# Reading a nanobody interface on a Pop8-like protein

The target is a ribonucleases P/MRP subunit Pop8-like domain-containing protein from Agaricomycetes fungi. Its site spans several strands, nearby helical segments and the loops approaching its C-terminus.

Target sequence: MPSLKTSYHYIRFSVSPPTSDALKIRKTVQDALMQSFGLVAANTYMDVLWLAEDGSEIVLRVGESDASNVMVAVTTSTSSPRLSVTRESPFLPSLLASNINL

Starting nanobody (VHH) sequence: DVQLVESGGGLVQPGGSLRLSCAASGRTFSILFMGWFRQAPGKEREFIGAIDGETGNTYYALSEKGRFTISRDNSKNTLYLQMNSLRPEDTAVYYCAAITLNRVKYRLKNYWGQGTLVTVSS

Computed backbone of the complex, before any changes:
């Protein structure tokens, strides 16, 4: 059998108002996907990797093939908290603080 | 906490090859990414490449494509840097780095090894 590889994409969002509950943020993204793309899309894999201490930012890991739909869904959503894409990359270190020099 | 220890540095002639190793210990299950950097005297630290700890996908700086290869052993706790066709400008201290995730607090941390010296000289 040929080798199969999982590929991820990483999206950094600003969060307004600040939200320190990762489960609430996951629900917000799931609801946005449901609204934009229907029930099957609401079950899209996502993993919260980082949440800023003040709750103003988050980094989400999704499948590479899902990243476009997630960003579209979140951008068109009117729900709260409001999530706005600030950076995205297939390479997580490129999204992080300057003490990880890339 | 994670500890990183590089080895394999030394003196090598231009055109030669060298394989560096980085042994990770401690809470290694928390590692999301491991990578290699280098710093020549008087210069800023330079990214070489990294490996995703979960998927094994590799990422390289554009400037180093084709001469350097990143891999790891079956345990995933030892990172390698295979360096071929070495040139005097590759002389530097080579550092291993890791990014870890605390999944309870959603916090990311980086760790650095002490470095290993590579000297390329005739």
């Amino acid at each position: 059998m040929p080798s199969l590889k999982t590929s991820y994409h990483y999206i950094r969002f600003s969060v307004s108002p600040p939200t320190s509950d990762a489960l609430k943020i996951r629900k917000t993204v799931q609801d946005a996907l449901m609204q934009s793309f229907g029930l099957v899309a609401a079950n899209t894999y996502m993993d919260v990797l980082w949440l800023a201490e003040d709750g103003s930012e988050i980094v989400l890991r999704v499948g590479e093939s899902d990243a476009s739909n997630v960003m579209v869904a979140v951008t068109t959503s009117t729900s709260s908290p409001r999530l706005s894409v600030t950076r995205e990359s297939p390479f997580l270190p490129s999204l992080l603080a300057s003490n990880i020099n890339l | 906490d994670v500890q990183l220890v590089e080895s394999g540095g030394g003196l090598v002639q231009p055109g030669g090859s060298l394989r560096l190793s980085c042994a990770a210990s401690g809470r290694t299950f928390s590692i999301l990414f491991m990578g290699w950097f280098r710093q020549a005297p008087g210069k800023e630290r330079e990214f070489i490449g990294a490996i995703d700890g979960e998927t094994g996908n590799t990422y390289y700086a554009l400037s180093e494509k084709g001469r350097f290869t990143i891999s790891r052993d079956n345990s995933k706790n030892t990172l390698y840097l295979q360096m071929n066709s070495l040139r005097p400008e590759d002389t530097a201290v080579y550092y291993c780095a890791a990014i870890t995730l605390n999944r309870v607090k959603y916090r990311l941390k980086n760790y650095w090894g002490q470095g290993t010296l590579v000297t390329v000289s005739s």

Every structure and binding effect here is computed rather than measured. Numbering runs sequentially along each chain, with no antibody scheme. Each design mutates the running best nanobody, initially the starting sequence.

## CDR1, CDR2 and their CDR3 partners

Q: Does L to F at position 32, with Y to W at position 59, improve complementarity with the target?

A: No, predicted binding is about the same, so neither is kept. In CDR1, F32 rests against target L49 and L92, which leucine only grazes. In CDR2, W59 lies against target P90 and F91 but loses tyrosine's hydrogen bond to the P90 backbone. A gain and a loss may cancel.

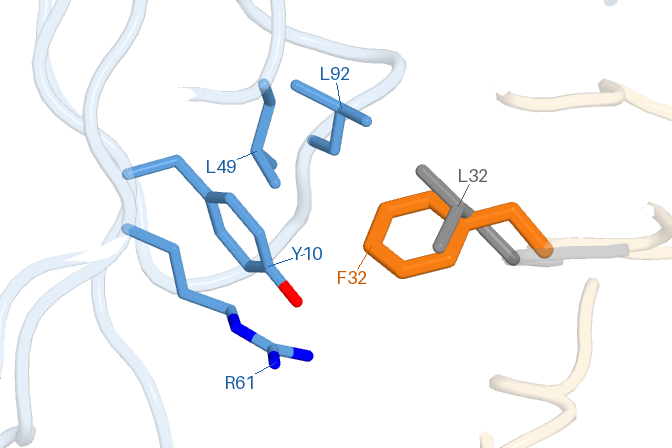
L to F at position 32 near target L49 and L92, with the old side chain gray, the new one orange and target residues blue. In every panel, a dashed line is a polar contact in that particular model; the text follows the consensus of the predictions, so the two can differ.

Q: Does D to L at position 52, with L to Y at position 101, loosen the binder's hold?

A: Yes, the predicted hold is far weaker. Beforehand, binder D52 hydrogen-bonds to target Y10 and binder L101 touches target L49. Leucine's side chain cannot make that bond, and tyrosine may be too bulky, but the new complex is too uncertain to tell.

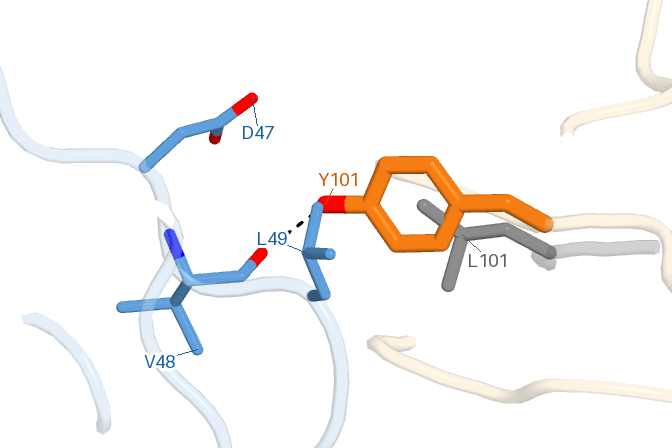
L to Y at position 101, beside target D47, V48 and L49.

Q: Does E to Y at position 54, with Y to W at position 106, undermine what the running best does well?

A: Yes, modelled binding worsens. Binder E54 forms a salt bridge with target R61, while Y106 in CDR3 nestles against target A22 and V48 through L51. The mutant cannot be placed reliably, so the lost charge and the larger ring both remain suspects.

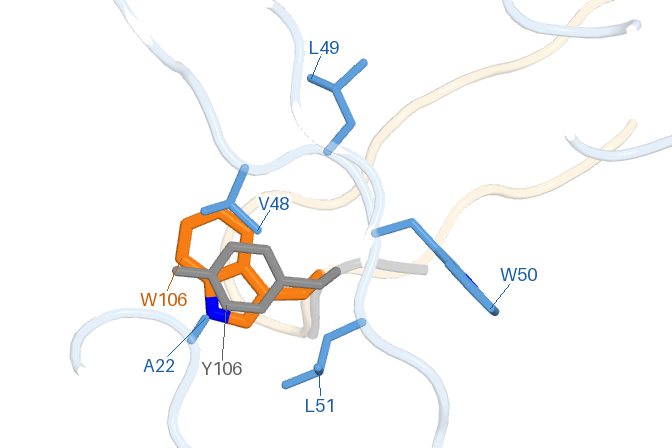
Y to W at position 106, beside target A22 and V48 through L51.

Q: Does T to Q at position 55, with Y to I at position 106, improve the fit?

A: No, predicted binding worsens. Binder Q55 keeps threonine's contacts with target T6 and Y8 and adds hydrogen bonds to K5 and T6. Binder I106, however, reaches only target V48 and loses the backbone hydrogen bond to L51. Isoleucine probably cannot cover this strand as a broad ring does, though neither mutation is tested alone.

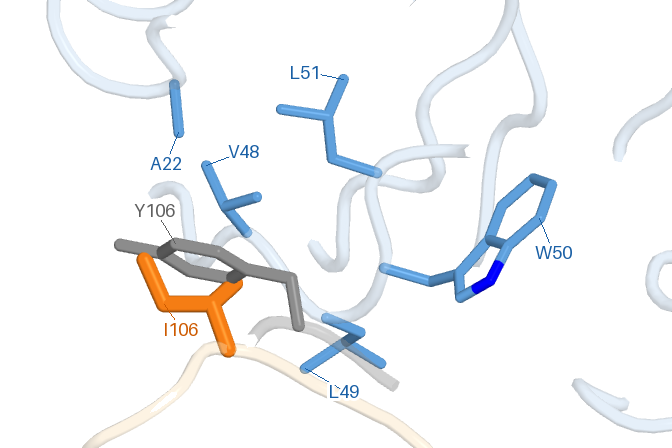
Y to I at position 106, with target A22 and V48 through L51.

## Around target Y10 and F91

Q: Does F to E at position 33 reduce how well the binder holds on?

A: Yes, the computed hold drops sharply. F33 in CDR1 sits against target Y10, F91, L92 and P93. No dependable structure emerges for glutamate, but burying a charge among these largely nonpolar side chains is likely costly.

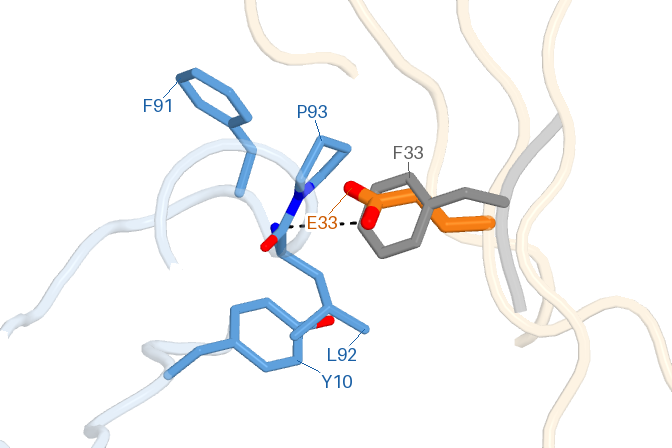
F to E at position 33, among target Y10, F91, L92 and P93.

Q: Does F to V at position 33, with L to Y at position 108, undercut the running best?

A: Yes, severely, according to the prediction. Valine offers less surface to the patch around target F91, while tyrosine adds bulk where binder L108 meets target W50 and L96. Either could be responsible, and the new contacts are unresolved.

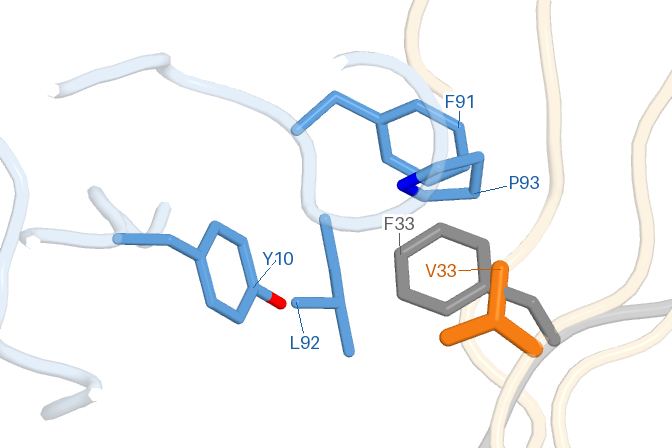
F to V at position 33, with target Y10, F91, L92 and P93.

Q: Does Y to I at position 59 make the surfaces more complementary?

A: No, modelled binding weakens. Isoleucine still touches target F91, but the hydrogen bond to the target's P90 backbone disappears, and binder F33 loses contact with F91. An aromatic ring at 59 may help organize this corner, which would also fit the earlier tryptophan design.

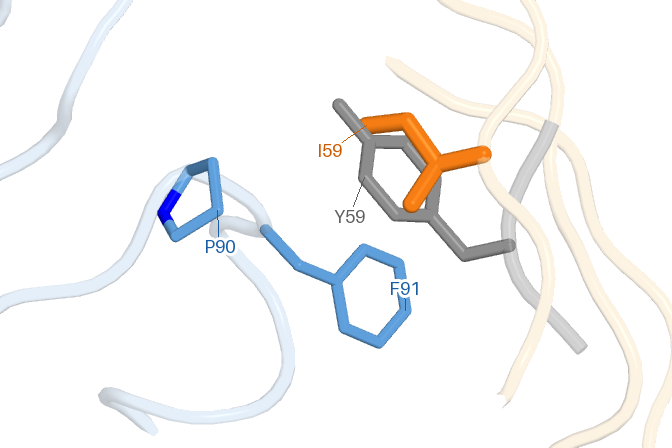
Y to I at position 59, next to target P90 and F91.

Q: Does D to Y at position 52 weaken the binder's grip?

A: Yes, the expected grip is much weaker. Aspartate hydrogen-bonds to target Y10, whereas tyrosine's placement is uncertain. Together with the leucine design, this suggests that the spot suits a small polar side chain.

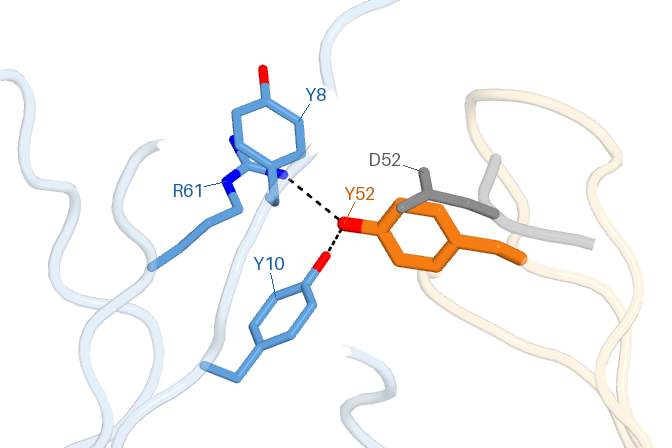
D to Y at position 52, near target Y8, Y10 and R61.

Q: Does F to Y at position 33, with N to T at position 110, undermine the existing interface?

A: Yes, predicted binding falls. Binder Y33 preserves the ring's contacts and adds a hydrogen bond to target Y10. Binder T110 touches target L102, giving up asparagine's contact with I100 and its hydrogen bond to the N99 backbone. Binder Y106 also slips off target L49. The loss cannot be assigned to one mutation.

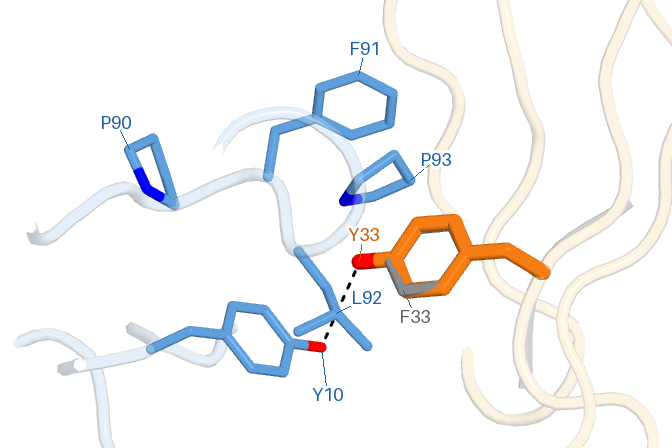
F to Y at position 33, beside target Y10 and P90 through P93.

Q: Does A to F at position 50 improve the match with the target?

A: No, computed binding is far worse. The methyl group of A50 in CDR2 already meets target F91. A phenyl ring probably has no room there, although the mutant yields no trustworthy arrangement to check. The starting sequence remains the running best.

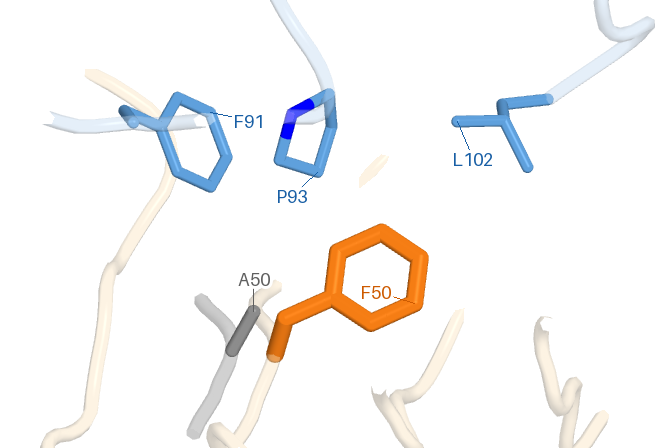
A to F at position 50, near target F91, P93 and L102.

## The nonpolar face of CDR3 and neighboring CDR1

Q: Does I to M at position 99 reduce the binder's hold?

A: No, the predicted hold becomes much firmer, making this the running best. Both side chains contact target P93 and L96, but methionine trades I100 for L92, which binder L108 now touches too. A flexible chain without isoleucine's branch near the backbone may settle more easily into this hydrophobic patch.

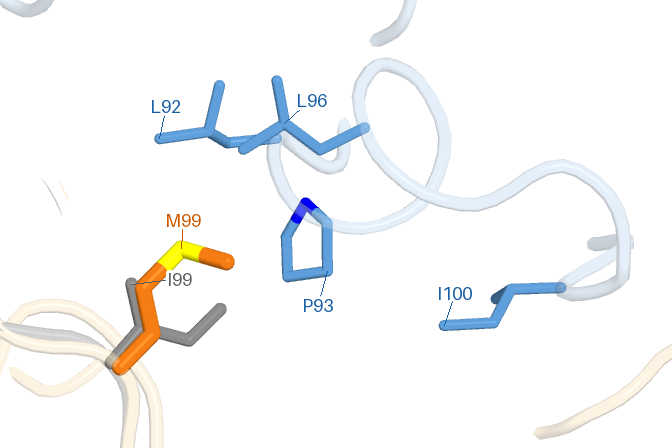
I to M at position 99, among target L92, P93, L96 and I100.

Q: Does L to M at position 108 undermine the running best?

A: Probably, though the prediction leaves some doubt, and leucine stays. Methionine retains leucine's contacts with target W50 and L92 and adds L96, so the contacts do not explain the likely decline.

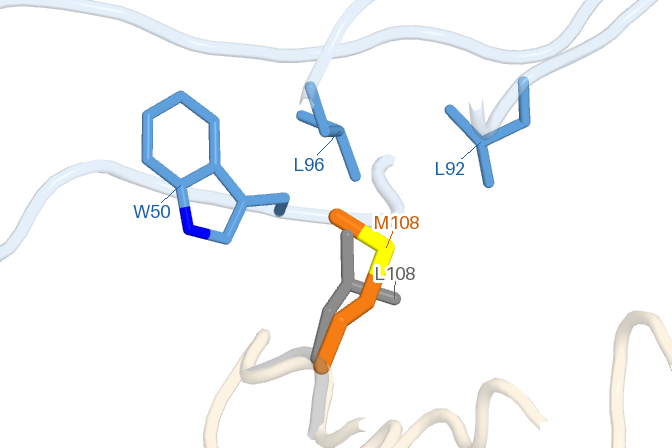
L to M at position 108, with target W50, L92 and L96.

Q: Does L to V at position 101 improve complementarity?

A: Yes, modelled binding improves, and V101 joins M99 in the running best. Valine touches target L49 just as leucine does, while binder Y106 loses its contact with that residue. The smaller side chain may fit more comfortably, but the contacts reveal no clear cause.

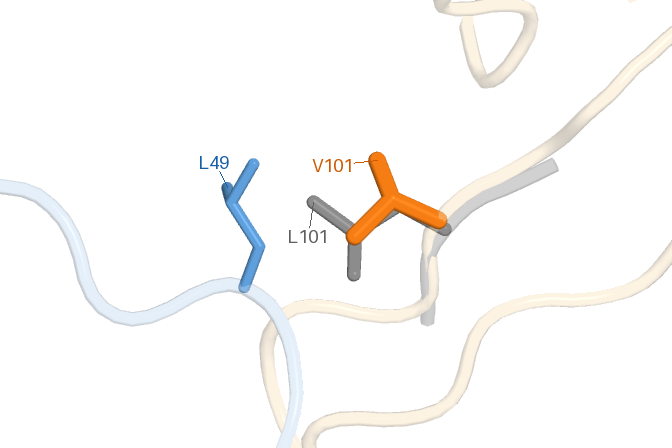
L to V at position 101, beside target L49.

Q: Does F to S at position 33 loosen the hold on the target?

A: Yes, the predicted hold is greatly reduced. Where phenylalanine covers target Y10, F91, L92 and P93, serine only brushes F91 and P93. Binder T55 and V101 also lose contact with target T6 and L49, respectively. A hydrogen bond from binder D52 to target Y10, absent in the running best, returns but apparently cannot make up for the ring.

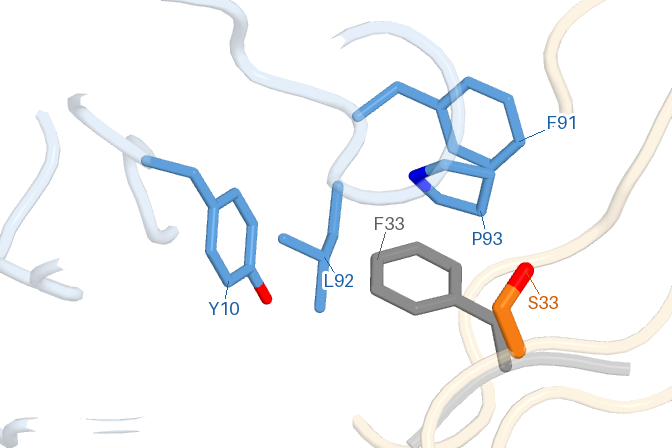
F to S at position 33, with target Y10, F91, L92 and P93.

Q: Does G to W at position 53, with M to L at position 99, undermine what already works?

A: No, it builds on it: predicted binding improves, and both mutations carry forward. Binder L99 keeps methionine's contacts with target L92, P93 and L96 and adds L102, although binder F37 and F47 lose touch with target I100. Neither residue at position 53 in CDR2 contacts the target consistently. Leucine's packing is a plausible explanation, but an indirect effect of tryptophan remains possible.

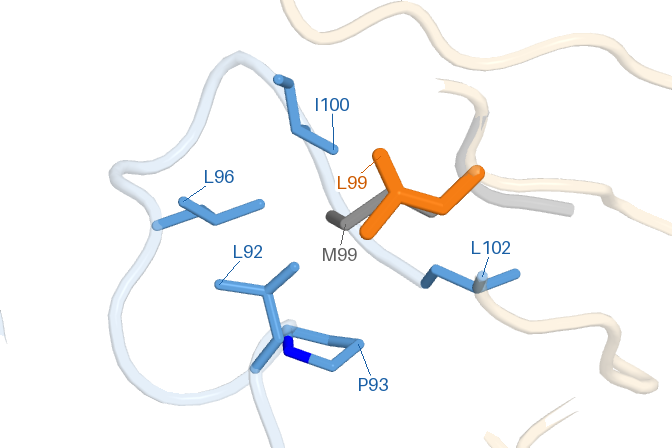
M to L at position 99, among target L92, P93, L96, I100 and L102.

Q: With W53 and L99 in the binder, does F to S at position 33 improve the fit?

A: No, computed binding worsens, though less steeply than before. The ring's contacts shrink to a glancing touch on target P93, and binder L99 loses that residue. Binder L32 gains target L92, and binder D52 bonds to target Y10, but serine still seems too small and polar for the patch. F33 stays.

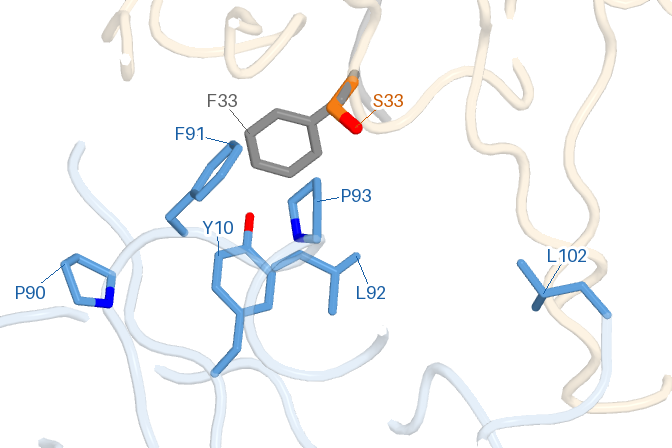
F to S at position 33, near target Y10, P90 through P93 and L102.

## The whole interface

The best design overall carries G to W at position 53, I to L at position 99 and L to V at position 101. It is predicted to bind far better than the start, with a confidently modelled interface.

Final sequence: DVQLVESGGGLVQPGGSLRLSCAASGRTFSILFMGWFRQAPGKEREFIGAIDWETGNTYYALSEKGRFTISRDNSKNTLYLQMNSLRPEDTAVYYCAALTVNRVKYRLKNYWGQGTLVTVSS

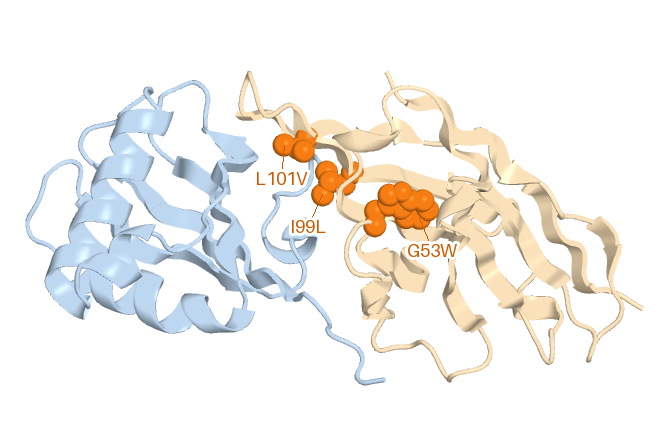
The final complex, with the target pale blue, the binder pale orange and side chains that differ from the start as orange spheres.

The predictions favor a binder that covers the target's hydrophobic surface around F91, L92, P93 and L96 with well-fitted nonpolar side chains. That means phenylalanine at binder position 33, methionine or leucine at 99 (leucine tested only alongside W53), and probably leucine at 108. Small residues suit two other binder positions: alanine at 50 and valine at 101.

Around this center, the favored binder keeps an aromatic ring at 59 and tyrosine at 106, which lies along the target strand and bonds to its L51 backbone. Binder E54 and R103 form salt bridges with target R61 and D47, respectively. Aspartate is preferred at 52, even though its hydrogen bond comes and goes. The evidence for 54 and 106 comes from paired mutations, and 103 is never varied.

The predictions argue against a charged or small residue at 33, bulk at 50 or 52, and isoleucine in place of the ring at 59. Extra contacts alone do not ensure better predicted binding: this target appears to want side chains whose size and shape match the space available.